Side-chain swaps in a minibinder against a DUF2510 domain-containing protein

The target is a DUF2510 domain-containing protein from Thermomonosporaceae.

Target sequence: MDIVEPAVDPDPKGDGPLTQPGWYADPSGGDGHRWWDGTRWTEHVNPPPQQYGTGRPAGPGDGPVLHKTRYGVELYADANSITWDGTTIELAKAEFVGYTVVQNRMRGPLNIGSVHTSTDHHFEIGFFPVNQAPAIAFEETGLRAKTSPSDWQFLVDLSRTYVEPRLIEQYLAAIEAGQTVEVGKVRINRDGFVGGGVSHAWHGIAGVTFEKGGYFVHERGAAKPILRIPQQNQNVMLLPQIFDTLKR

Starting binder sequence: DDEREAARDVARRLARVLQRYFGLSADAAASLASEIVQVLRDDDDDDDFDELAAMDDDEIERFLRMNKNRFADYFNRYLGFDRNNDLVLR

The predicted pose of the binder on its target:
Amino acid sequence: MDIVEPAVDPDPKGDGPLTQPGWYADPSGGDGHRWWDGTRWTEHVNPPPQQYGTGRPAGPGDGPVLHKTRYGVELYADANSITWDGTTIELAKAEFVGYTVVQNRMRGPLNIGSVHTSTDHHFEIGFFPVNQAPAIAFEETGLRAKTSPSDWQFLVDLSRTYVEPRLIEQYLAAIEAGQTVEVGKVRINRDGFVGGGVSHAWHGIAGVTFEKGGYFVHERGAAKPILRIPQQNQNVMLLPQIFDTLKR
Amino acid sequence: DDEREAARDVARRLARVLQRYFGLSADAAASLASEIVQVLRDDDDDDDFDELAAMDDDEIERFLRMNKNRFADYFNRYLGFDRNNDLVLR
Repeated sequence: MDIVEPAVDPDPKGDGPLTQPGWYADPSGGDGHRWWDGTRWTEHVNPPPQQYGTGRPAGPGDGPVLHKTRYGVELYADANSITWDGTTIELAKAEFVGYTVVQNRMRGPLNIGSVHTSTDHHFEIGFFPVNQAPAIAFEETGLRAKTSPSDWQFLVDLSRTYVEPRLIEQYLAAIEAGQTVEVGKVRINRDGFVGGGVSHAWHGIAGVTFEKGGYFVHERGAAKPILRIPQQNQNVMLLPQIFDTLKR
Repeated sequence: DDEREAARDVARRLARVLQRYFGLSADAAASLASEIVQVLRDDDDDDDFDELAAMDDDEIERFLRMNKNRFADYFNRYLGFDRNNDLVLR
């Protein structure tokens, strides 16, 4: 698989009334308004179909909004913050994100092989240190398709847009200033990186790919990766771009 | 040989994590760890075993929590799930 597994690309085109994002009369009819993200109609409506503590007035806003109740718990997310299960994380201040996708399998007929039954999608965002500072852990299970569940994908899209670019810029600036940083449990500086207790220089590094179960660091001309990094490590999805910047 | 030794090493590290982070007894942790290793080795797509073998204890703890549904039949023998679907000691 040549494809790096980034956050799902949003639909860049649609049949909306305007190019400007905003709330417009719902094209499905009725008296409500629906958010237009600049390229497509979204599932976000105003007033929302499920009101769970109406702390936000109706009106135009910046960017997409997700607001719903899951199992009696509020899930709210926009370009500024994510709220889940009573915890709110500001996107501009978050120190880490994490995405983990787990395929659940059962044994096939006659106990031979395995059969995919469902896929669990984990989303995390928060502050270091892990398990001591505030963080959100959100999980959504998708069925047999390779299609990402909609709420999980919405959170990933927010992270890719409003969190990951800032974190990459901050890490690269620190590295350029002569610091050693830790990303995805890989220690990185201007001269190279350390993963799994082994030091590597930047020369000859081909890059980082995402494959089932993790991120893999490659050398040019080598058939096998030189380092495997678990997908569940915080900020690990930042490594491909950080490595592409530093390798040469 | 090397594969059998690697499996035993992974099982010992899994058992340590199960004791430290999940509160299982040494015997329960060893049993559960052995079953998890067997599931991973029986999977024709065994990249997860190789990845697990390279993890430290914190990474293993997160792997177990993230894979709770995958191993639910085995976890249910020793652990439980709360209403948020998080693993808890029975």

All structures and outcomes here are computed predictions, not laboratory measurements.

1. R70Q is predicted to be very harmful. In the starting design, our first incumbent, R70 sits in the binder's fourth helix and hydrogen-bonds through its backbone to N104 on a target strand. Glutamine offers the same backbone, yet the candidate cannot be placed reliably on the target. That bond alone does not explain the loss, and arginine stays.

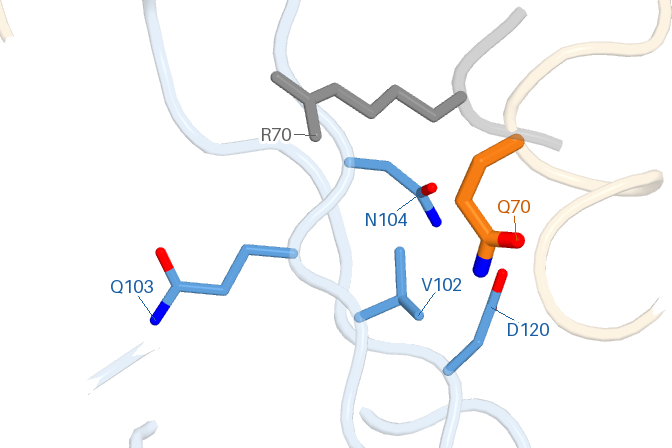
R70Q, overlaid on the earlier pose near target V102, Q103, N104 and D120, with the old side chain gray, the new one orange and target residues blue. In every panel, a dashed line is a polar contact in that particular model; a bond that most other predictions lack is treated as absent in the text.

2. With N67I, computed binding goes down sharply. The incumbent's N67, also in helix 4, rests against the target's V102. Isoleucine might seem a natural partner for valine, but no dependable binding pose emerges. Its branching close to the backbone may fit this helical position poorly.

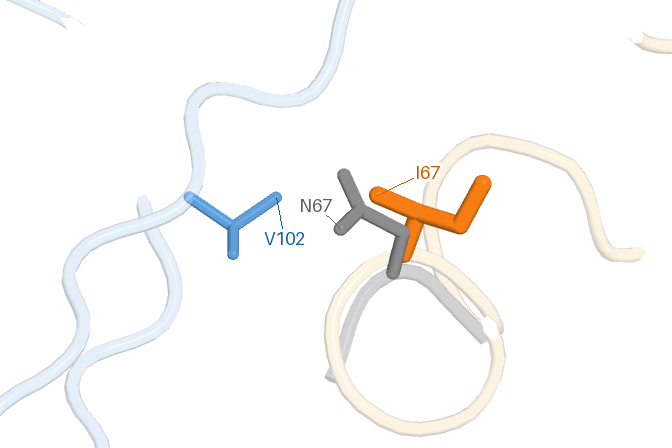
N67I, overlaid on the earlier pose beside target V102.

3. N69H gives weaker predicted binding. From helix 4, the binder's N69 hydrogen-bonds to two acidic strand residues of the target, D120 and E139. Histidine can also donate hydrogen bonds, but with a different reach and geometry. The candidate's placement is too uncertain to show what the ring does, and it is set aside.

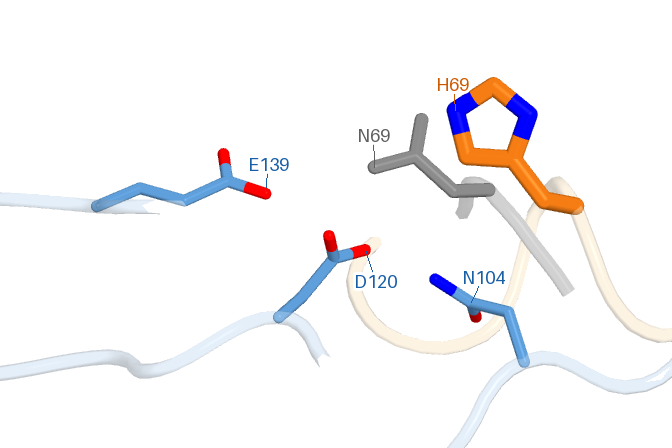
N69H with target N104, D120 and E139.

4. Under F63L, the modelled interface deteriorates severely. F63, in helix 4, only grazes the target's Q232, so direct contact hardly explains why the leucine version has no trustworthy pose. The ring may instead support the binder's own fold, holding neighbouring side chains in position.

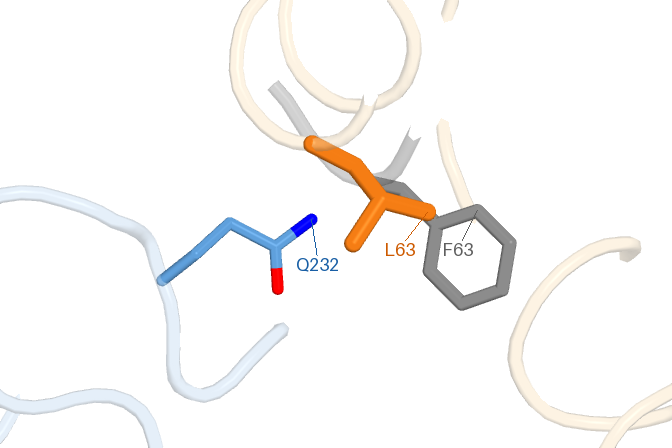
F63L, overlaid on the earlier pose near target Q232.

5. M66F is predicted to boost binding. In helix 4, methionine lies against the target's strand residues T100, H122 and E124, with a backbone hydrogen bond to H122. Phenylalanine keeps all of this and also reaches Q232 in a target loop, suggesting that a broad, rigid ring covers the patch better. Elsewhere, binder R83 gains a salt bridge to target D85, while binder D42 loses its bridge to target R107. This candidate becomes the incumbent.

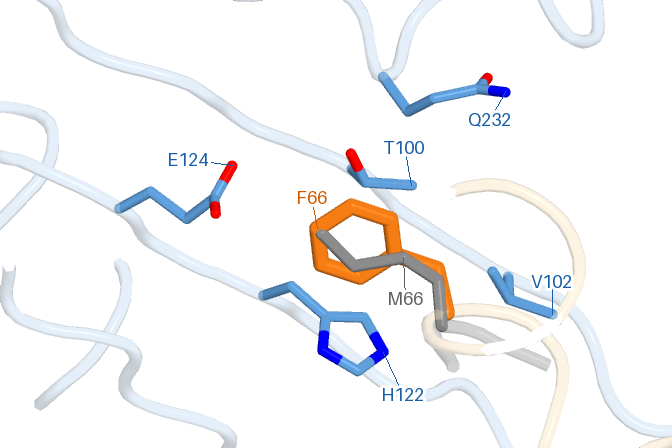
M66F among target T100, V102, H122, E124 and Q232.

6. For D56M+K68E, predicted binding is much weaker. In the incumbent, D56 in the loop before helix 4 forms a salt bridge with target K185, and K68 in that helix forms one with target E139. The swaps neutralize the first binder charge and reverse the second, which could set acid against acid. No reliable pose results, and either swap or both could be responsible.

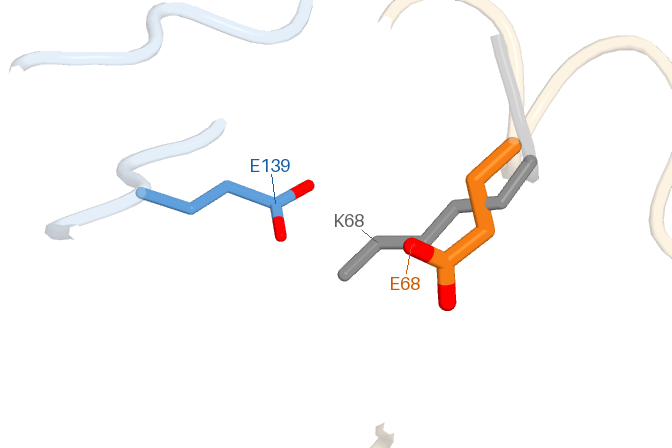
K68E, overlaid on the earlier pose beside target E139.

7. E59V is predicted to diminish binding. The binder's E59, early in helix 4, touches the target's K185, P230 and N233, hydrogen-bonds to N233 and makes a backbone hydrogen bond to Q232. Valine leaves the pose uncertain. Its side chain can neither hydrogen-bond nor complement the lysine's charge, so it plausibly suits these largely polar surroundings less well.

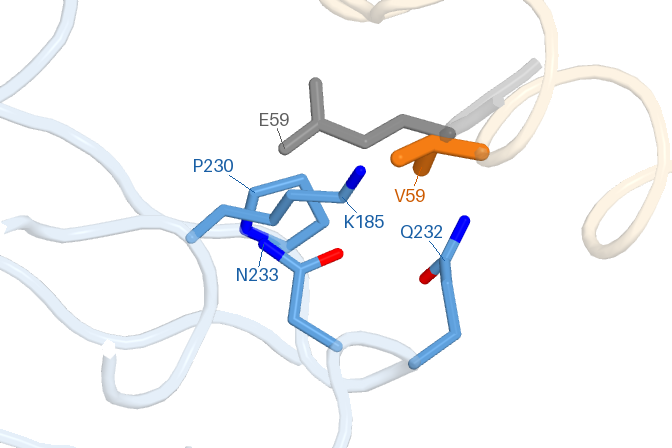
E59V with target K185, P230, Q232 and N233.

8. With D58Y+E59D, the modelled interface improves. The binder shifts its pose, and these helix 4 neighbours take on new roles. Y58 gives up aspartate's salt bridge to target K185, instead lying against the target's loop residues V130 and N131 and hydrogen-bonding to Q234. D59 now supplies a bridge to K185 and keeps the backbone bond to Q232, though it no longer touches P230 or N233. Farther away, binder D47 meets target R228, binder M55 moves from target P230 to Q232, and binder N69 loses its bond to target E139. Adding aromatic contact while preserving a partner for the lysine may explain the gain, but neither swap can be credited alone. Both enter the incumbent.

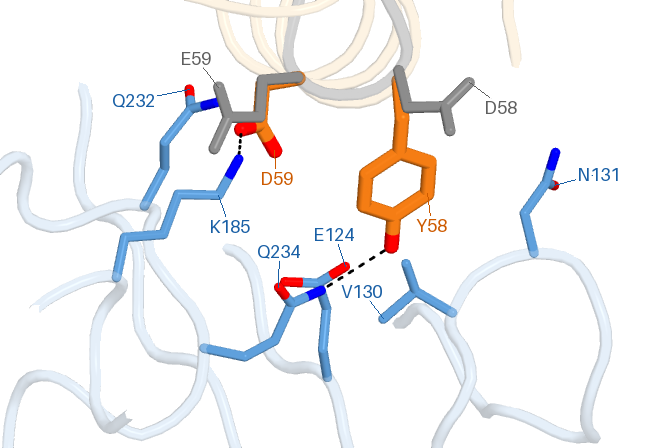
D58Y+E59D, with the old binder overlaid on the new pose, near target E124, V130, N131, K185, Q232 and Q234.

9. F66I makes computed binding go down. Isoleucine retains the contacts with target T100 and H122, including the backbone hydrogen bond, but falls short of E124 and Q232. Being hydrophobic is apparently not enough here: the side chain also has to span the patch. Phenylalanine stays.

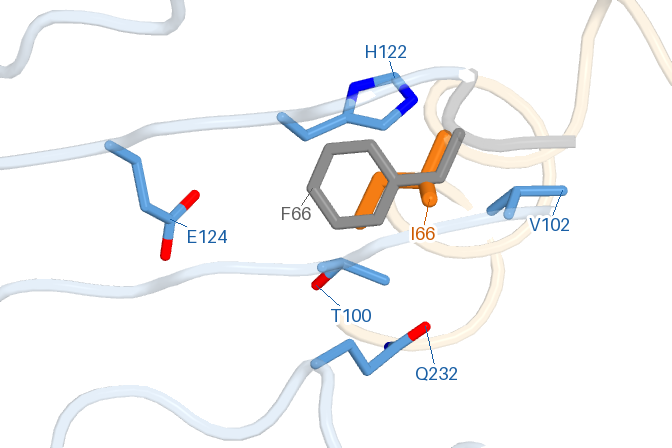
F66I among target T100, V102, H122, E124 and Q232.

10. R70Q, applied to the current incumbent, is predicted to be harmful. Glutamine preserves the backbone bond to target N104 and adds a hydrogen bond to the backbone of target R105. However, binder M55 loses touch with target Q232, and binder N84 loses a hydrogen bond to target D85. These distant losses may outweigh the local gain, and the swap is dropped.

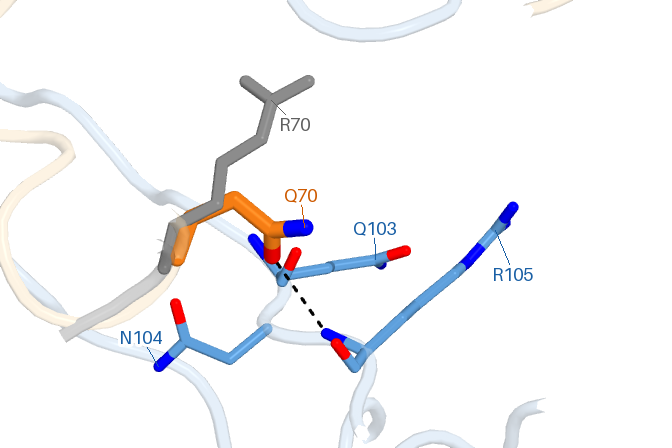
R70Q with target Q103, N104 and R105.

11. Predicted binding is stronger with E51D. From the binder's third helix, both glutamate and aspartate lie against the target's strand residues R228 and P230 and form a salt bridge with R228. The unchanged contacts do not account for the gain, although a shorter side chain might give up less flexibility on binding. D51 is carried forward.

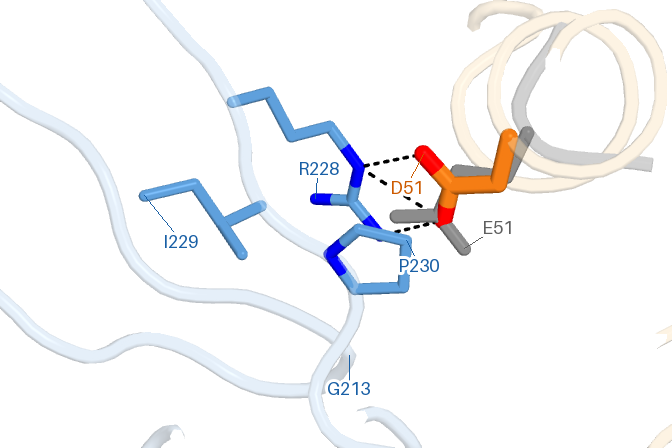
E51D with target G213, R228, I229 and P230.

12. N84R is predicted to be helpful. In a binder loop, asparagine only brushes the target's loop residues Y71 and D85. Arginine lies against Y71 and forms a salt bridge with D85. Its length and positive charge seem well matched to an aromatic ring beside an acid, and the candidate becomes the incumbent.

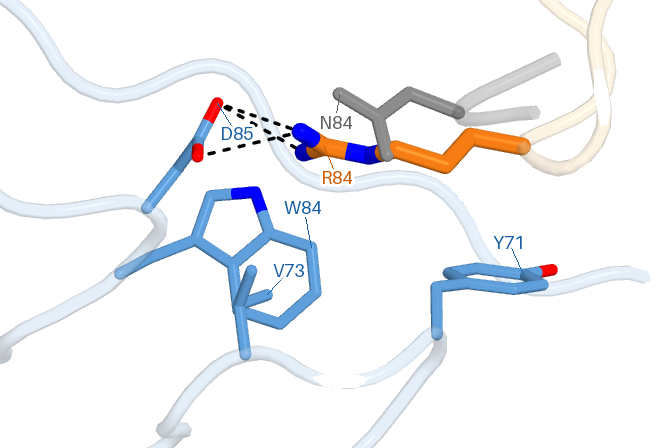
N84R with target Y71, V73, W84 and D85.

13. The modelled interface deteriorates with R65A+F66W. In helix 4, R65 makes only glancing contact with target H122, and alanine makes no consistent contact at all. W66 still covers target T100, H122 and E124 and keeps the backbone bond, but misses Q232. Binder R62 gains contact with Q232, while binder R84 leaves target Y71. Tryptophan may be too bulky, but the loss of R65 could also be responsible. Neither swap is kept.

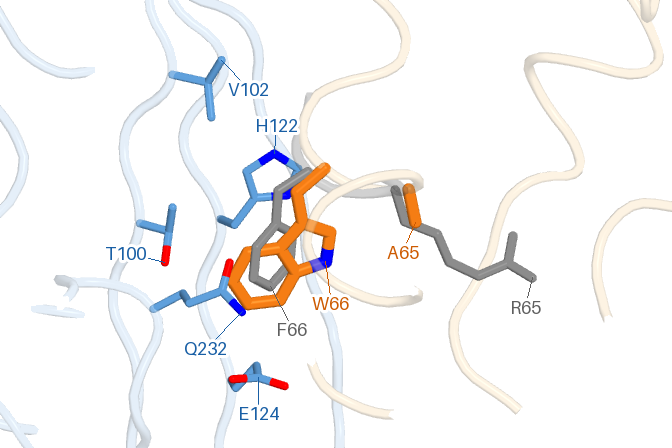
R65A+F66W with target T100, V102, H122, E124 and Q232.

14. In this background, R70Q is predicted to diminish binding greatly. The incumbent's R70 now rests against target V102 as well as bonding to N104. Glutamine keeps only the backbone bond, and binder R84 loses both its contact with target Y71 and its bridge to D85. Arginine at 70 may help seat the binder in a way that other contacts depend on, so it remains.

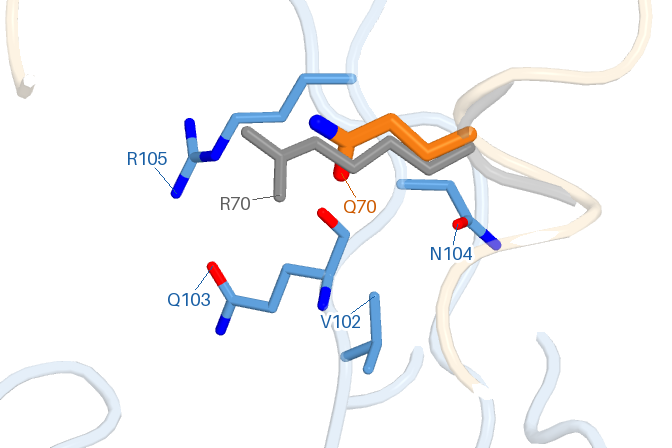
R70Q with target V102, Q103, N104 and R105.

15. Returning to F66I, predicted binding is again weaker. As before, isoleucine holds on to target T100 and H122 but loses E124 and Q232. Some added contact between binder D51 and target R228 does not compensate. The same result in two backgrounds strengthens the case for phenylalanine's reach.

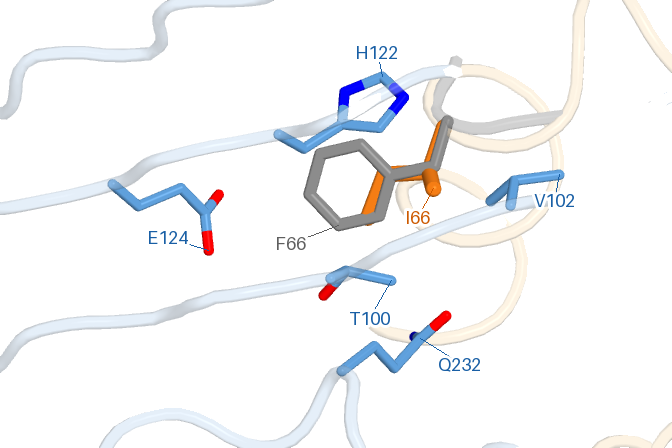
F66I in the updated binder, among target T100, V102, H122, E124 and Q232.

16. N69H is now predicted to be harmless, with essentially no change in binding. Histidine touches and hydrogen-bonds to target D120 just as asparagine does, although binder R84 loses contact with target Y71. In candidate 3, asparagine also had a bond to target E139 at stake, which may explain why the swap was costly there. With nothing gained, the incumbent keeps N69.

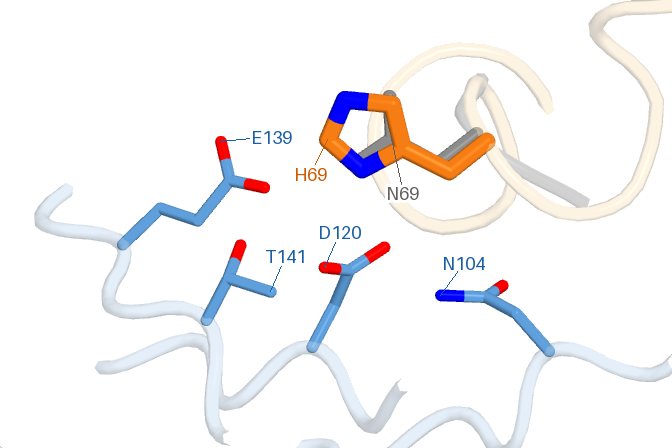
N69H with target N104, D120, E139 and T141.

17. R70F sends computed binding steeply down. Phenylalanine retains the backbone bond to target N104 but touches R105 in place of V102. Binder R84 picks up target V73, while binder N67 loses target V102 and binder M55 loses target Q232. Like glutamine, the ring lacks arginine's reach and charge, and either may matter for seating helix 4. The incumbent stands.

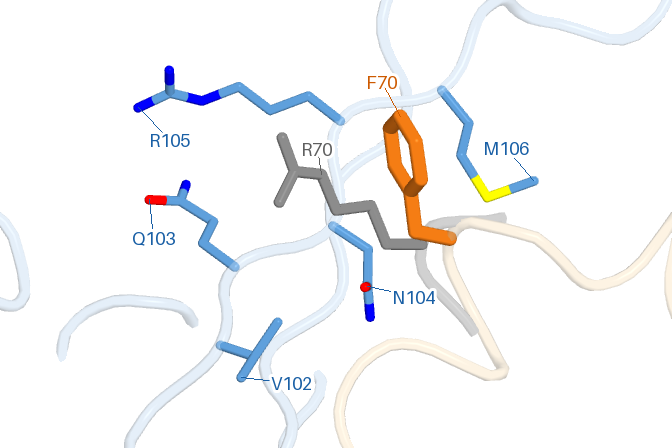
R70F with target V102, Q103, N104, R105 and M106.

The best design overall is candidate 12, which carries E51D+D58Y+E59D+M66F+N84R. Its predicted binding is much stronger than that of the starting design, and its interface is modelled with confidence.

Final binder sequence: DDEREAARDVARRLARVLQRYFGLSADAAASLASEIVQVLRDDDDDDDFDDLAAMDDYDIERFLRFNKNRFADYFNRYLGFDRRNDLVLR

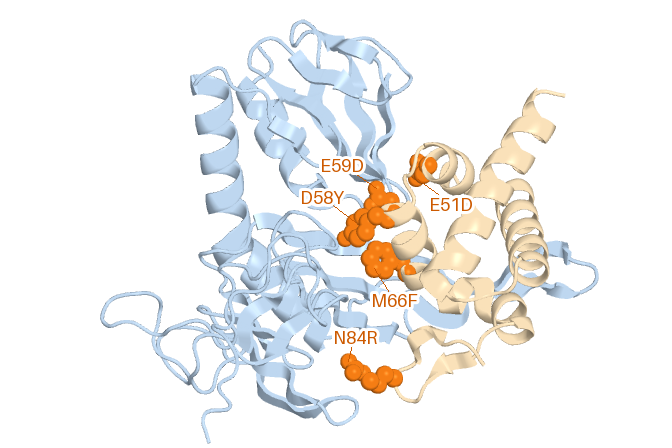
The final complex, with the target pale blue, the binder pale orange and side chains that differ from the start shown as orange spheres.

Against this target, the predictions favor an interface carried mainly by the binder's fourth helix. Position 66 is best served by phenylalanine spanning target T100, H122, E124 and Q232, and position 70 by arginine against target V102. Asparagine is preferred at 67, while at 69 either asparagine or histidine can bond to target D120 in the final setting. Tyrosine at 58, reaching target V130, N131 and Q234, is favored together with aspartate at 59.

Around these positions, the modelled interface relies on complementary charges. Binder D47 and D51 meet target R228, binder D56 and D59 meet target K185, and binder R62, K68 and R84 meet target E124, E139 and D85, respectively. Binder D86 remains near the like-charged target E139, a possible liability that is untested.

The predictions argue against isoleucine at 66 or 67, valine at 59, glutamine or phenylalanine at 70, and the combinations D56M+K68E and R65A+F66W. They also favor keeping F63, even though it has little direct contact with the target.